Designing a minibinder against a Brassica F-box protein

A tryptophan sits on one of the strands of this target, a Brassica F-box domain-containing protein, among hydrophobic side chains and charged loops. The binder is a 69-residue miniprotein. Every structure here is computed, and every verdict on binding comes from scoring those models rather than from measurement.

Target sequence: MVLSCLARVSRSEHASLSLVSKRHRSLLTTPELYKFRTLLGCTENLIHLCLRIPPDPNPGWFTLSLKPLDRRLVPVRSSFSQPLDAASMVAHGCGIYVMGGRIGGRASSSVMFLDCRSHIMA

Starting binder: GRITFRLHRRYARAVIAAAESRGWRPISRAQDGENVTLTFEKDEPDPSDAIAILLEASGKDARPFVLNQ

The predicted pose of the binder on its target:
Amino acid sequence: MVLSCLARVSRSEHASLSLVSKRHRSLLTTPELYKFRTLLGCTENLIHLCLRIPPDPNPGWFTLSLKPLDRRLVPVRSSFSQPLDAASMVAHGCGIYVMGGRIGGRASSSVMFLDCRSHIMA
Amino acid sequence: GRITFRLHRRYARAVIAAAESRGWRPISRAQDGENVTLTFEKDEPDPSDAIAILLEASGKDARPFVLNQ
Repeated sequence: MVLSCLARVSRSEHASLSLVSKRHRSLLTTPELYKFRTLLGCTENLIHLCLRIPPDPNPGWFTLSLKPLDRRLVPVRSSFSQPLDAASMVAHGCGIYVMGGRIGGRASSSVMFLDCRSHIMA
Repeated sequence: GRITFRLHRRYARAVIAAAESRGWRPISRAQDGENVTLTFEKDEPDPSDAIAILLEASGKDARPFVLNQ
């Protein structure tokens, strides 16, 4: 698929495309795609939410579209399996830094970054 | 007005409870595999109600961020 065509696909469809095609998942992680989205005027406001919704005991990342007809709560693929109580979270640039918090009741010194374009977490 | 969520079925009970506590009445539930589509109705909805429902379902740990990409 040509990157310019993929750039026009709504962010709300990116999770589905990533699950059904390894090729699309790879293309959706390229910075060039998001450059094309900006050039084509296809960027979207997308809410990223860190939520702990029962019955899940641990938080996860989700996206929520603000479009009136497209309010889907889509999970971000995440390896979080631990509480993030008291973690500091700061949006900066293309993503969200997650710092500190508690793991097993102990303070953590880890820093993680969620790339809100590709949803890769490191 | 109406609000519709599509989410994993495991979250439906918590989201329904949060919506009801905020004055939203559930009017339909449709299941598609592991996901459900929940529709709620309220006479005078607040523009922020979609986010507010999710924050209440999550409790004190919820953190929203808006990014444009």

In the starting model, the binder's last strand pairs with the target strand carrying Leu46 and His48, placing binder Phe65 against that tryptophan, Trp61. The binder's first strand runs beside target Leu73, and its first helix meets target Asp56. Each design adds mutations to the current lead, initially this starting binder.

How do A14G, A57Q, V66A and L67I together alter the interaction with the target? Prediction: the interaction is diminished. Binder position 14 loses target Pro54, and position 66 lets go of target Asn45. On the last strand, Ile67 keeps its backbone pairing but gives up target Gly95 and Ile96, while Gln57 changes little. Thinner packing is a plausible cause, though no single mutation can be blamed.

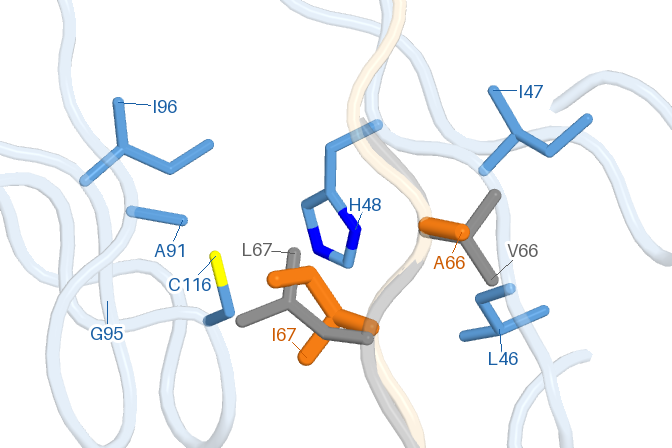
L67I and V66A near target Leu46, Ile47, His48 and Ile96, with old side chains gray, new ones orange and target residues blue. The close-ups each come from a single predicted structure, whose polar contacts are dashed; some don't hold up in repeat predictions, and the text doesn't count them.

Would you expect F5V, R6T, A62M and F65M to help the binder engage the target? Prediction: no, they should hinder engagement. Binder Val5, Thr6 and Met62 all find hydrophobic partners, and Met65 reaches the same target residues as the phenylalanine did. Both binder helices lose some packing, however, including against target Phe62 and Leu64. Local gains need not improve the whole interface.

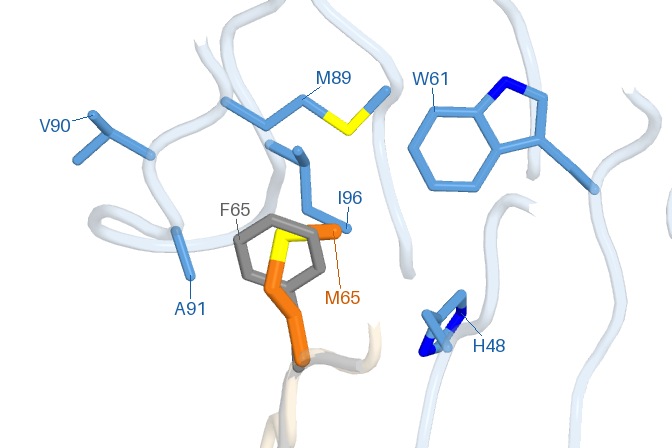
F65M among target His48, Trp61, Met89 and Ile96.

Would L7A hurt the binder's grip on the target? Prediction: yes, it would weaken binding greatly. Leu7, on the binder's first strand, only grazes target Leu73, yet with alanine there the complex cannot be modelled reliably. So faint a contact does not explain the loss; perhaps the leucine supports the binder's own fold.

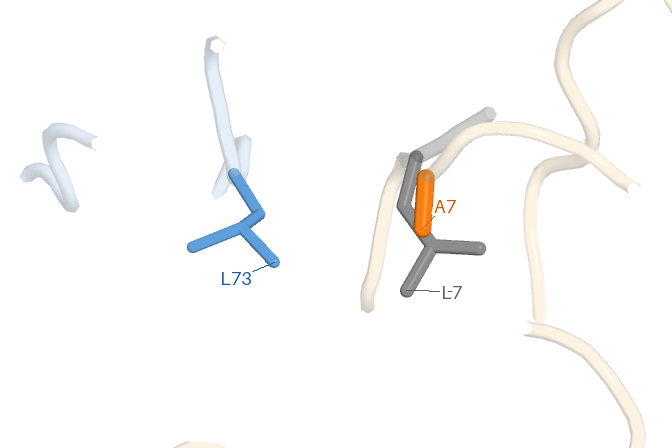
L7A beside target Leu73, overlaid on the lead's pose.

What do L7I, A14G and N68Y do to the interaction? Prediction: they diminish it. Binder Ile7 sits more closely against target Leu73, but Gly14 again loses target Pro54, and glycine tends to loosen a helix. On the last strand, Tyr68 keeps the hydrogen bond to target Thr43 while trading the one to Asn45 for packing. The cost may come from any of these changes.

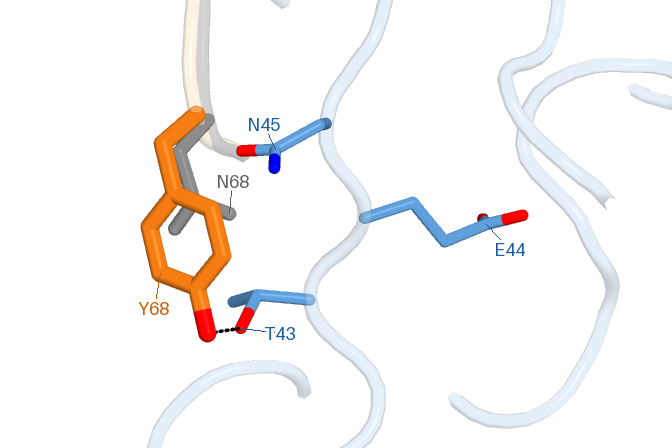
N68Y beside target Thr43, Glu44 and Asn45.

Should R10K help the binder engage the target? Prediction: yes, it should help. On the binder's first helix, lysine preserves the salt bridge to target Asp56 and also rests against that residue. Elsewhere, the binder's first strand gains backbone hydrogen bonds to target Arg71 and Leu73, and binder Arg6 leaves the like-charged target Arg72. The benefit may therefore be partly indirect. This design becomes the current lead.

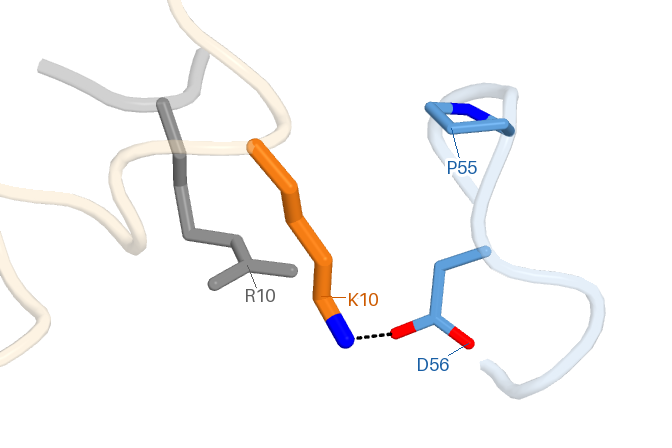
R10K near target Pro55 and Asp56.

Would I3V, Y11I, R63S and F65E weaken the binder's hold? Prediction: yes, severely. No dependable bound arrangement emerges. In the lead, binder Ile3 lies against target Arg71, Tyr11 hydrogen-bonds to target Asp56, and Arg63 touches target Met89. Phe65 occupies the hydrophobic patch of target Trp61, Met89, Ala91 and Ile96. Burying a charged glutamate there is a likely problem, although the other mutations may contribute.

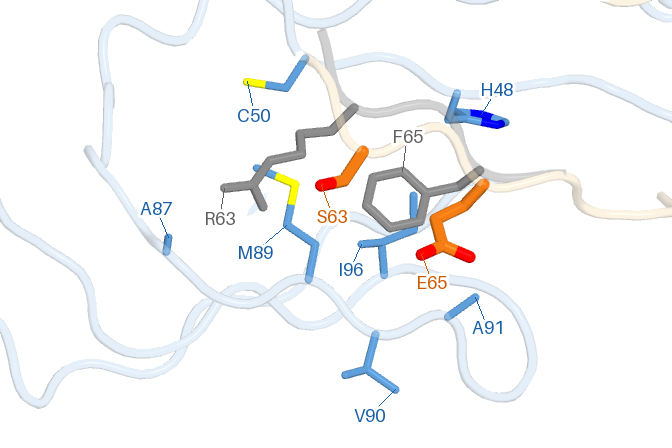
F65E and R63S near target His48, Cys50, Met89 and Ile96.

How does the combination of F5L, K10G and L54E change the interaction? Prediction: it is sharply diminished. The model no longer settles on a trustworthy placement. Glycine removes the binder's salt bridge to target Asp56, and position 5 loses the ring that met target Leu73. On the binder's second helix, Glu54 brings a charge where leucine lay against target Leu51 and Leu73. Each could be costly.

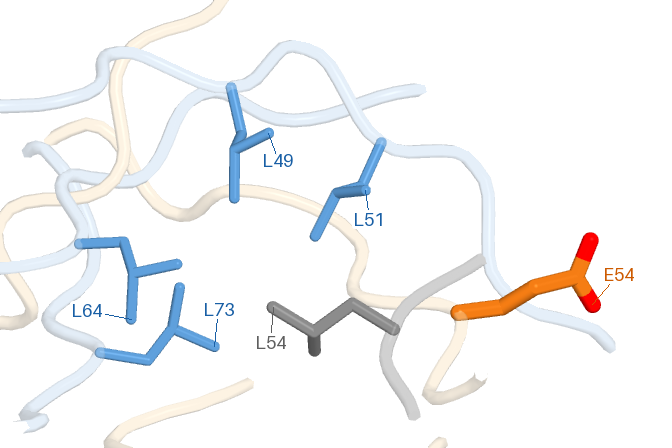
L54E overlaid on the lead's pose, with target Leu49, Leu51, Leu64 and Leu73.

Would you expect I3S, S58F and D61A to improve engagement? Prediction: no, they should hinder it. Binder Ser3 exchanges packing for a hydrogen bond with target Arg71, and Phe58 reaches target Leu51 and Ile53. In the same binder loop, Ala61 shifts toward target Cys50 and Pro59, forfeiting aspartate's salt bridge to Arg52. The added hydrophobic contact may not repay that lost charge pair.

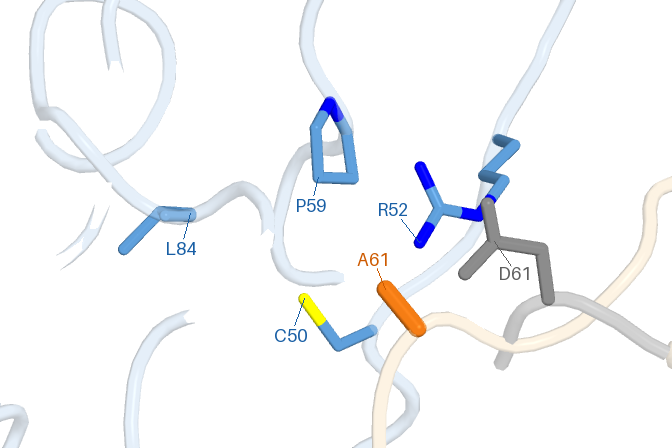
D61A near target Cys50, Arg52 and Pro59.

Would the variant with I51E, S58A, P64S and F65L hurt the binder's grip? Prediction: yes, it would weaken binding greatly. Binder Glu51 and Ser64 withdraw from target Leu64 and Leu49, respectively, and Leu65 stays in its patch but misses target Trp61. Ala58 does gain target Leu51. Overall, polar groups replace nonpolar ones opposite target leucines, which probably suits this surface poorly.

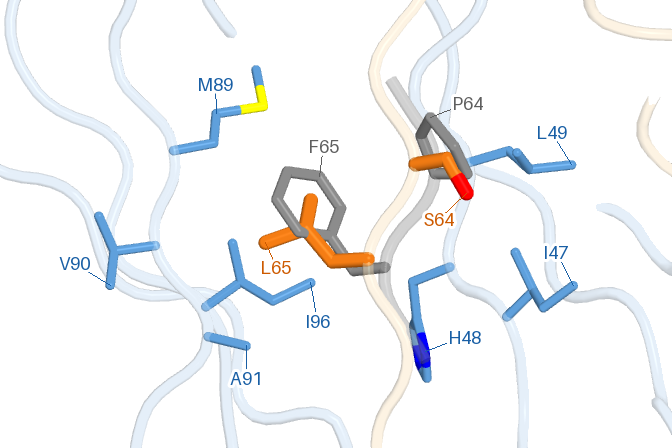
F65L and P64S near target Leu49, Met89, Ala91 and Ile96.

How do L7I, I51Y and N68K affect the interaction? Prediction: it is strongly diminished. Binder Ile7 again meets target Leu73. The bulkier Tyr51 moves from target Leu64 to Leu49, which binder Pro64 no longer contacts. Lys68 leans on target Thr43 without asparagine's hydrogen bonds to Thr43 and Asn45. Both the crowding and the lost bonds are plausible causes.

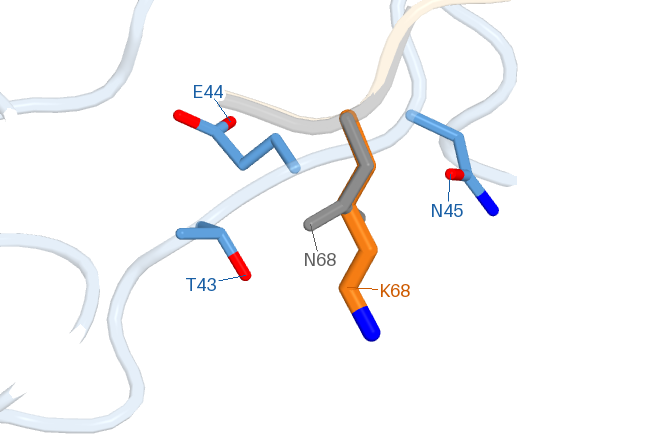
N68K beside target Thr43, Glu44 and Asn45.

Is A14L likely to help the binder engage the target? Prediction: no, engagement seems essentially unaffected. Alanine on the binder's first helix only brushes target Ile53 and Pro54, whereas leucine rests against Pro54. This spot appears to accept a larger side chain without rewarding it, and the current lead keeps Ala14.

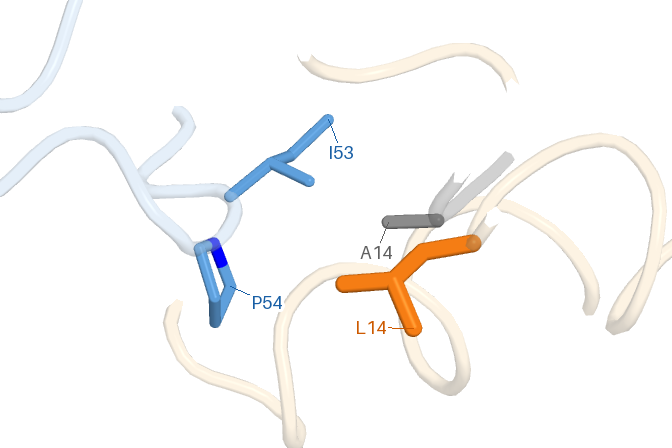
A14L beside target Ile53 and Pro54.

Would A14Q, F65S, L67V and Q69E loosen the binder's hold? Prediction: yes, by a wide margin. Binder Gln14 reaches target Pro54, and the terminal Glu69 forms salt bridges with target Arg11 and Arg37, though it also nears the like-charged Glu44. Meanwhile, Ser65 abandons target Trp61, Met89 and Ala91, and Val67 loses target His48 and its backbone pairing with Leu46. The new salt bridges apparently cannot make up for a poorly anchored strand.

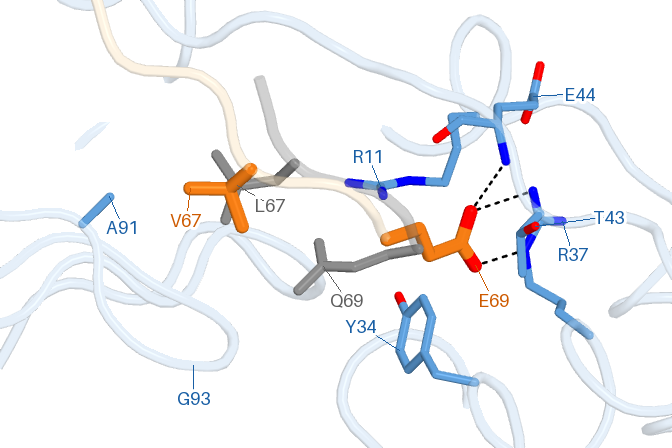
Q69E and L67V near target Arg11, Arg37, Glu44 and Ala91.

How do K10R, Y11F, E56A and G59D alter the interaction? Prediction: the interaction is enhanced. Binder Arg10 maintains the salt bridge to target Asp56, while Phe11 gives up tyrosine's hydrogen bond and adds contact with target Phe62. Position 56 has no lasting target contact before or after. In the binder's loop, Asp59 creates a salt bridge and backbone pairing with target Arg52, where glycine offered nothing steady. That is an appealing explanation, but the credit belongs to the group, which carries forward as the current lead.

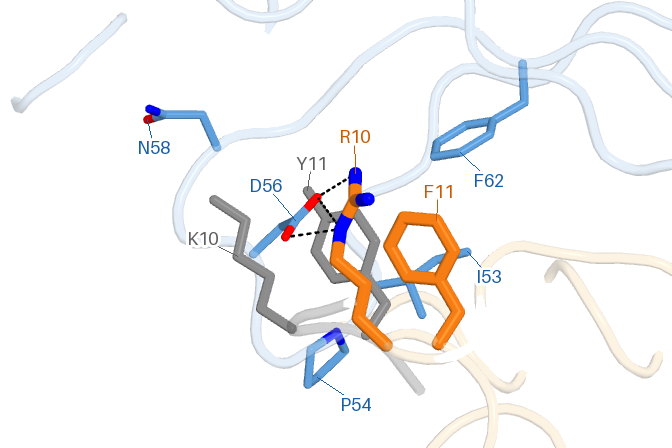
Y11F and K10R near target Ile53, Asp56 and Phe62.

Would you expect I51R, D59V and R63S to aid engagement? Prediction: no, they should hinder it severely. The bound geometry becomes uncertain. Valine cannot keep binder Asp59's salt bridge to target Arg52, and Arg51 puts a charge where isoleucine met target Ile47. Binder Arg63 only skims the target in this lead, so the other changes are more obvious suspects.

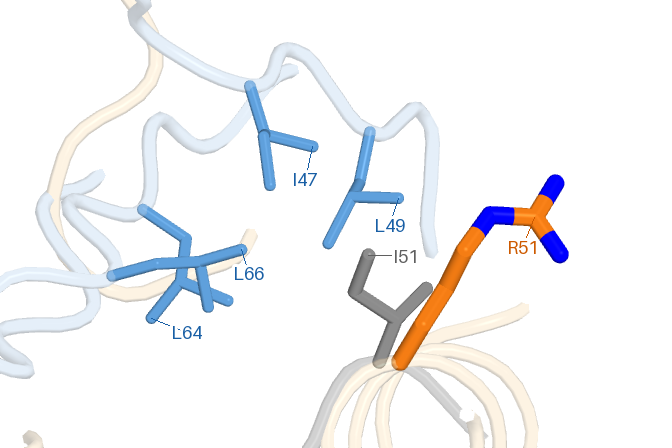
I51R overlaid on the lead's pose, with target Ile47, Leu49 and Leu64.

Would F5V hurt the binder's grip? Prediction: yes, it would weaken binding drastically. In the lead, Phe5 on the binder's first strand lies against target Arg71; with valine, no convincing complex forms in the model. The ring may steady this strand. Yet the earlier design containing F5V stayed docked and lost less, so the size of the penalty seems to depend on the surrounding sequence.

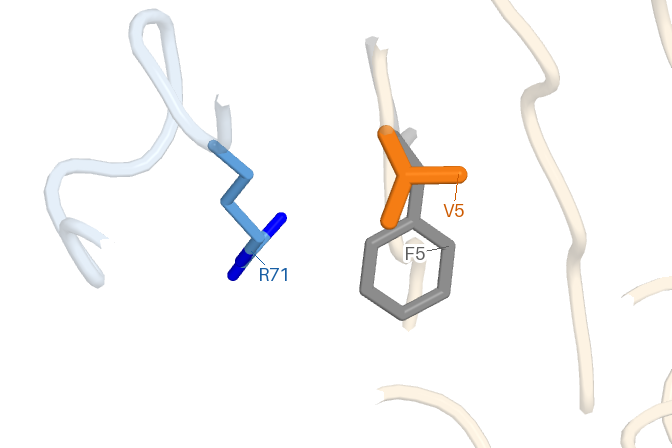
F5V beside target Arg71, overlaid on the lead's pose.

What does L54E alone do to the interaction? Prediction: it greatly diminishes it. Binder Leu54 nestles among target Leu49, Leu64 and Leu73, and the glutamate variant cannot be placed with confidence. A carboxylate there would presumably shed its water without finding a compensating partner. This mutation could by itself account for the poor showing of the earlier design that included it.

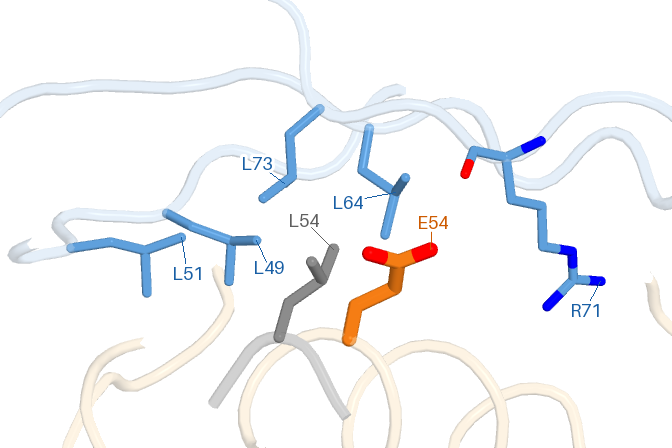
L54E among target Leu49, Leu51, Leu64 and Leu73.

Should V66L, L67F and Q69T help the binder engage the target? Prediction: yes, they should help. Binder Leu66 adds target Ile47 to its contact with Asn45. Phe67 retains target Cys94, Gly95, Ile96 and Cys116 and also reaches His48. Thr69 gains a hydrogen bond to target Arg11. Fuller packing along an intact strand pairing probably helps, though the individual shares are unknown. All of these mutations enter the current lead.

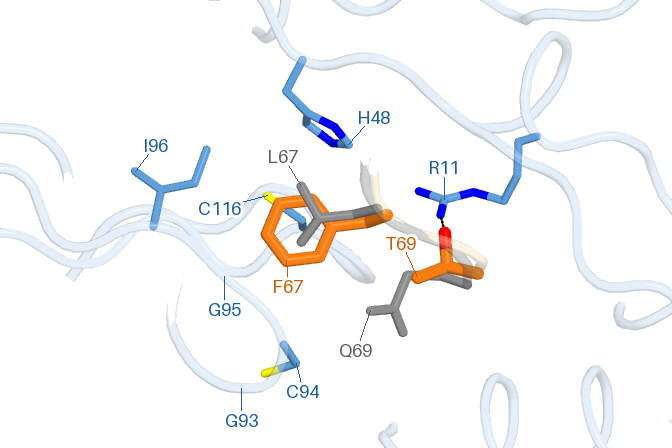
L67F and Q69T near target Arg11, His48, Ile96 and Cys116.

Would I3F, L54M and R63N weaken the binder's hold? Prediction: yes, they would weaken it. Binder Phe3 gains contact with target Arg71 as binder Ala50 loses it, and position 63 remains peripheral. Met54 keeps target Leu73 and picks up Leu51, but leaves Leu49 and Leu64. Methionine is hydrophobic, yet it may fit this cluster less well than branched leucine.

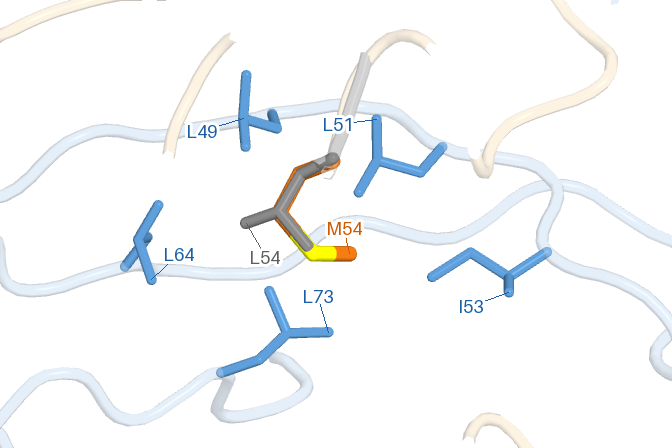
L54M among target Leu49, Leu51, Leu64 and Leu73.

How do T39Q, R63S, F65I and F67L change the interaction? Prediction: it is heavily diminished. Binder position 39 stays clear of the target, and position 63 remains marginal. Ile65 loses target Trp61, Met89 and Ala91, while Leu67 loses target Cys94. Both keep their backbone hydrogen bonds, suggesting that strand pairing is insufficient without side chains that fill the adjoining surface.

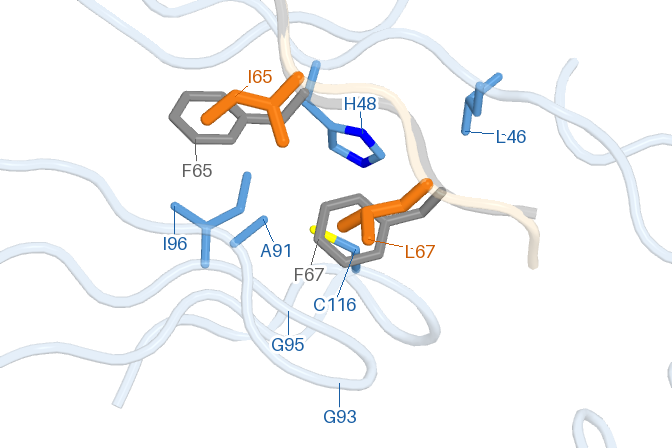
F67L and F65I near target His48, Ala91, Ile96 and Cys116.

The best design overall is the lead produced by V66L, L67F and Q69T. It also carries Y11F, E56A and G59D, with position 10 back at its original arginine. Its modelled interface is confident, and it is predicted to bind far better than the starting binder.

Final binder: GRITFRLHRRFARAVIAAAESRGWRPISRAQDGENVTLTFEKDEPDPSDAIAILLAASDKDARPFLFNT

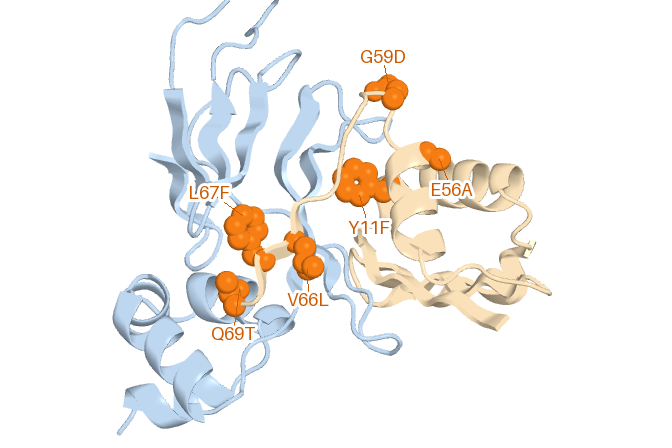
The final complex, with the target pale blue, the binder pale orange and side chains that differ from the start as orange spheres.

The predictions favor a binder whose last strand pairs with target Leu46 and His48 and covers the neighboring hydrophobic surface. That means phenylalanine at binder position 65 against target Trp61, leucine at 66 and another phenylalanine at 67, followed by the hydrogen-bonding Asn68 and Thr69. Every design replacing Phe65 scores lower, although each also carries other mutations.

On the binder's second helix, the models prefer Ile51 and Leu54 facing the target's isoleucine and leucines. On its first strand, they prefer Phe5 and Leu7 near target Arg71 and Leu73. Charges do best with a clear partner: lysine or arginine at binder position 10 for target Asp56, with an aromatic ring at 11, and aspartate in the binder's loop at 59 or 61 for target Arg52. The computed results argue against charges at binder positions 51, 54 and 65, against shrinking 5, 7 or 65, and against trading hydrophobic packing for salt bridges at the edge.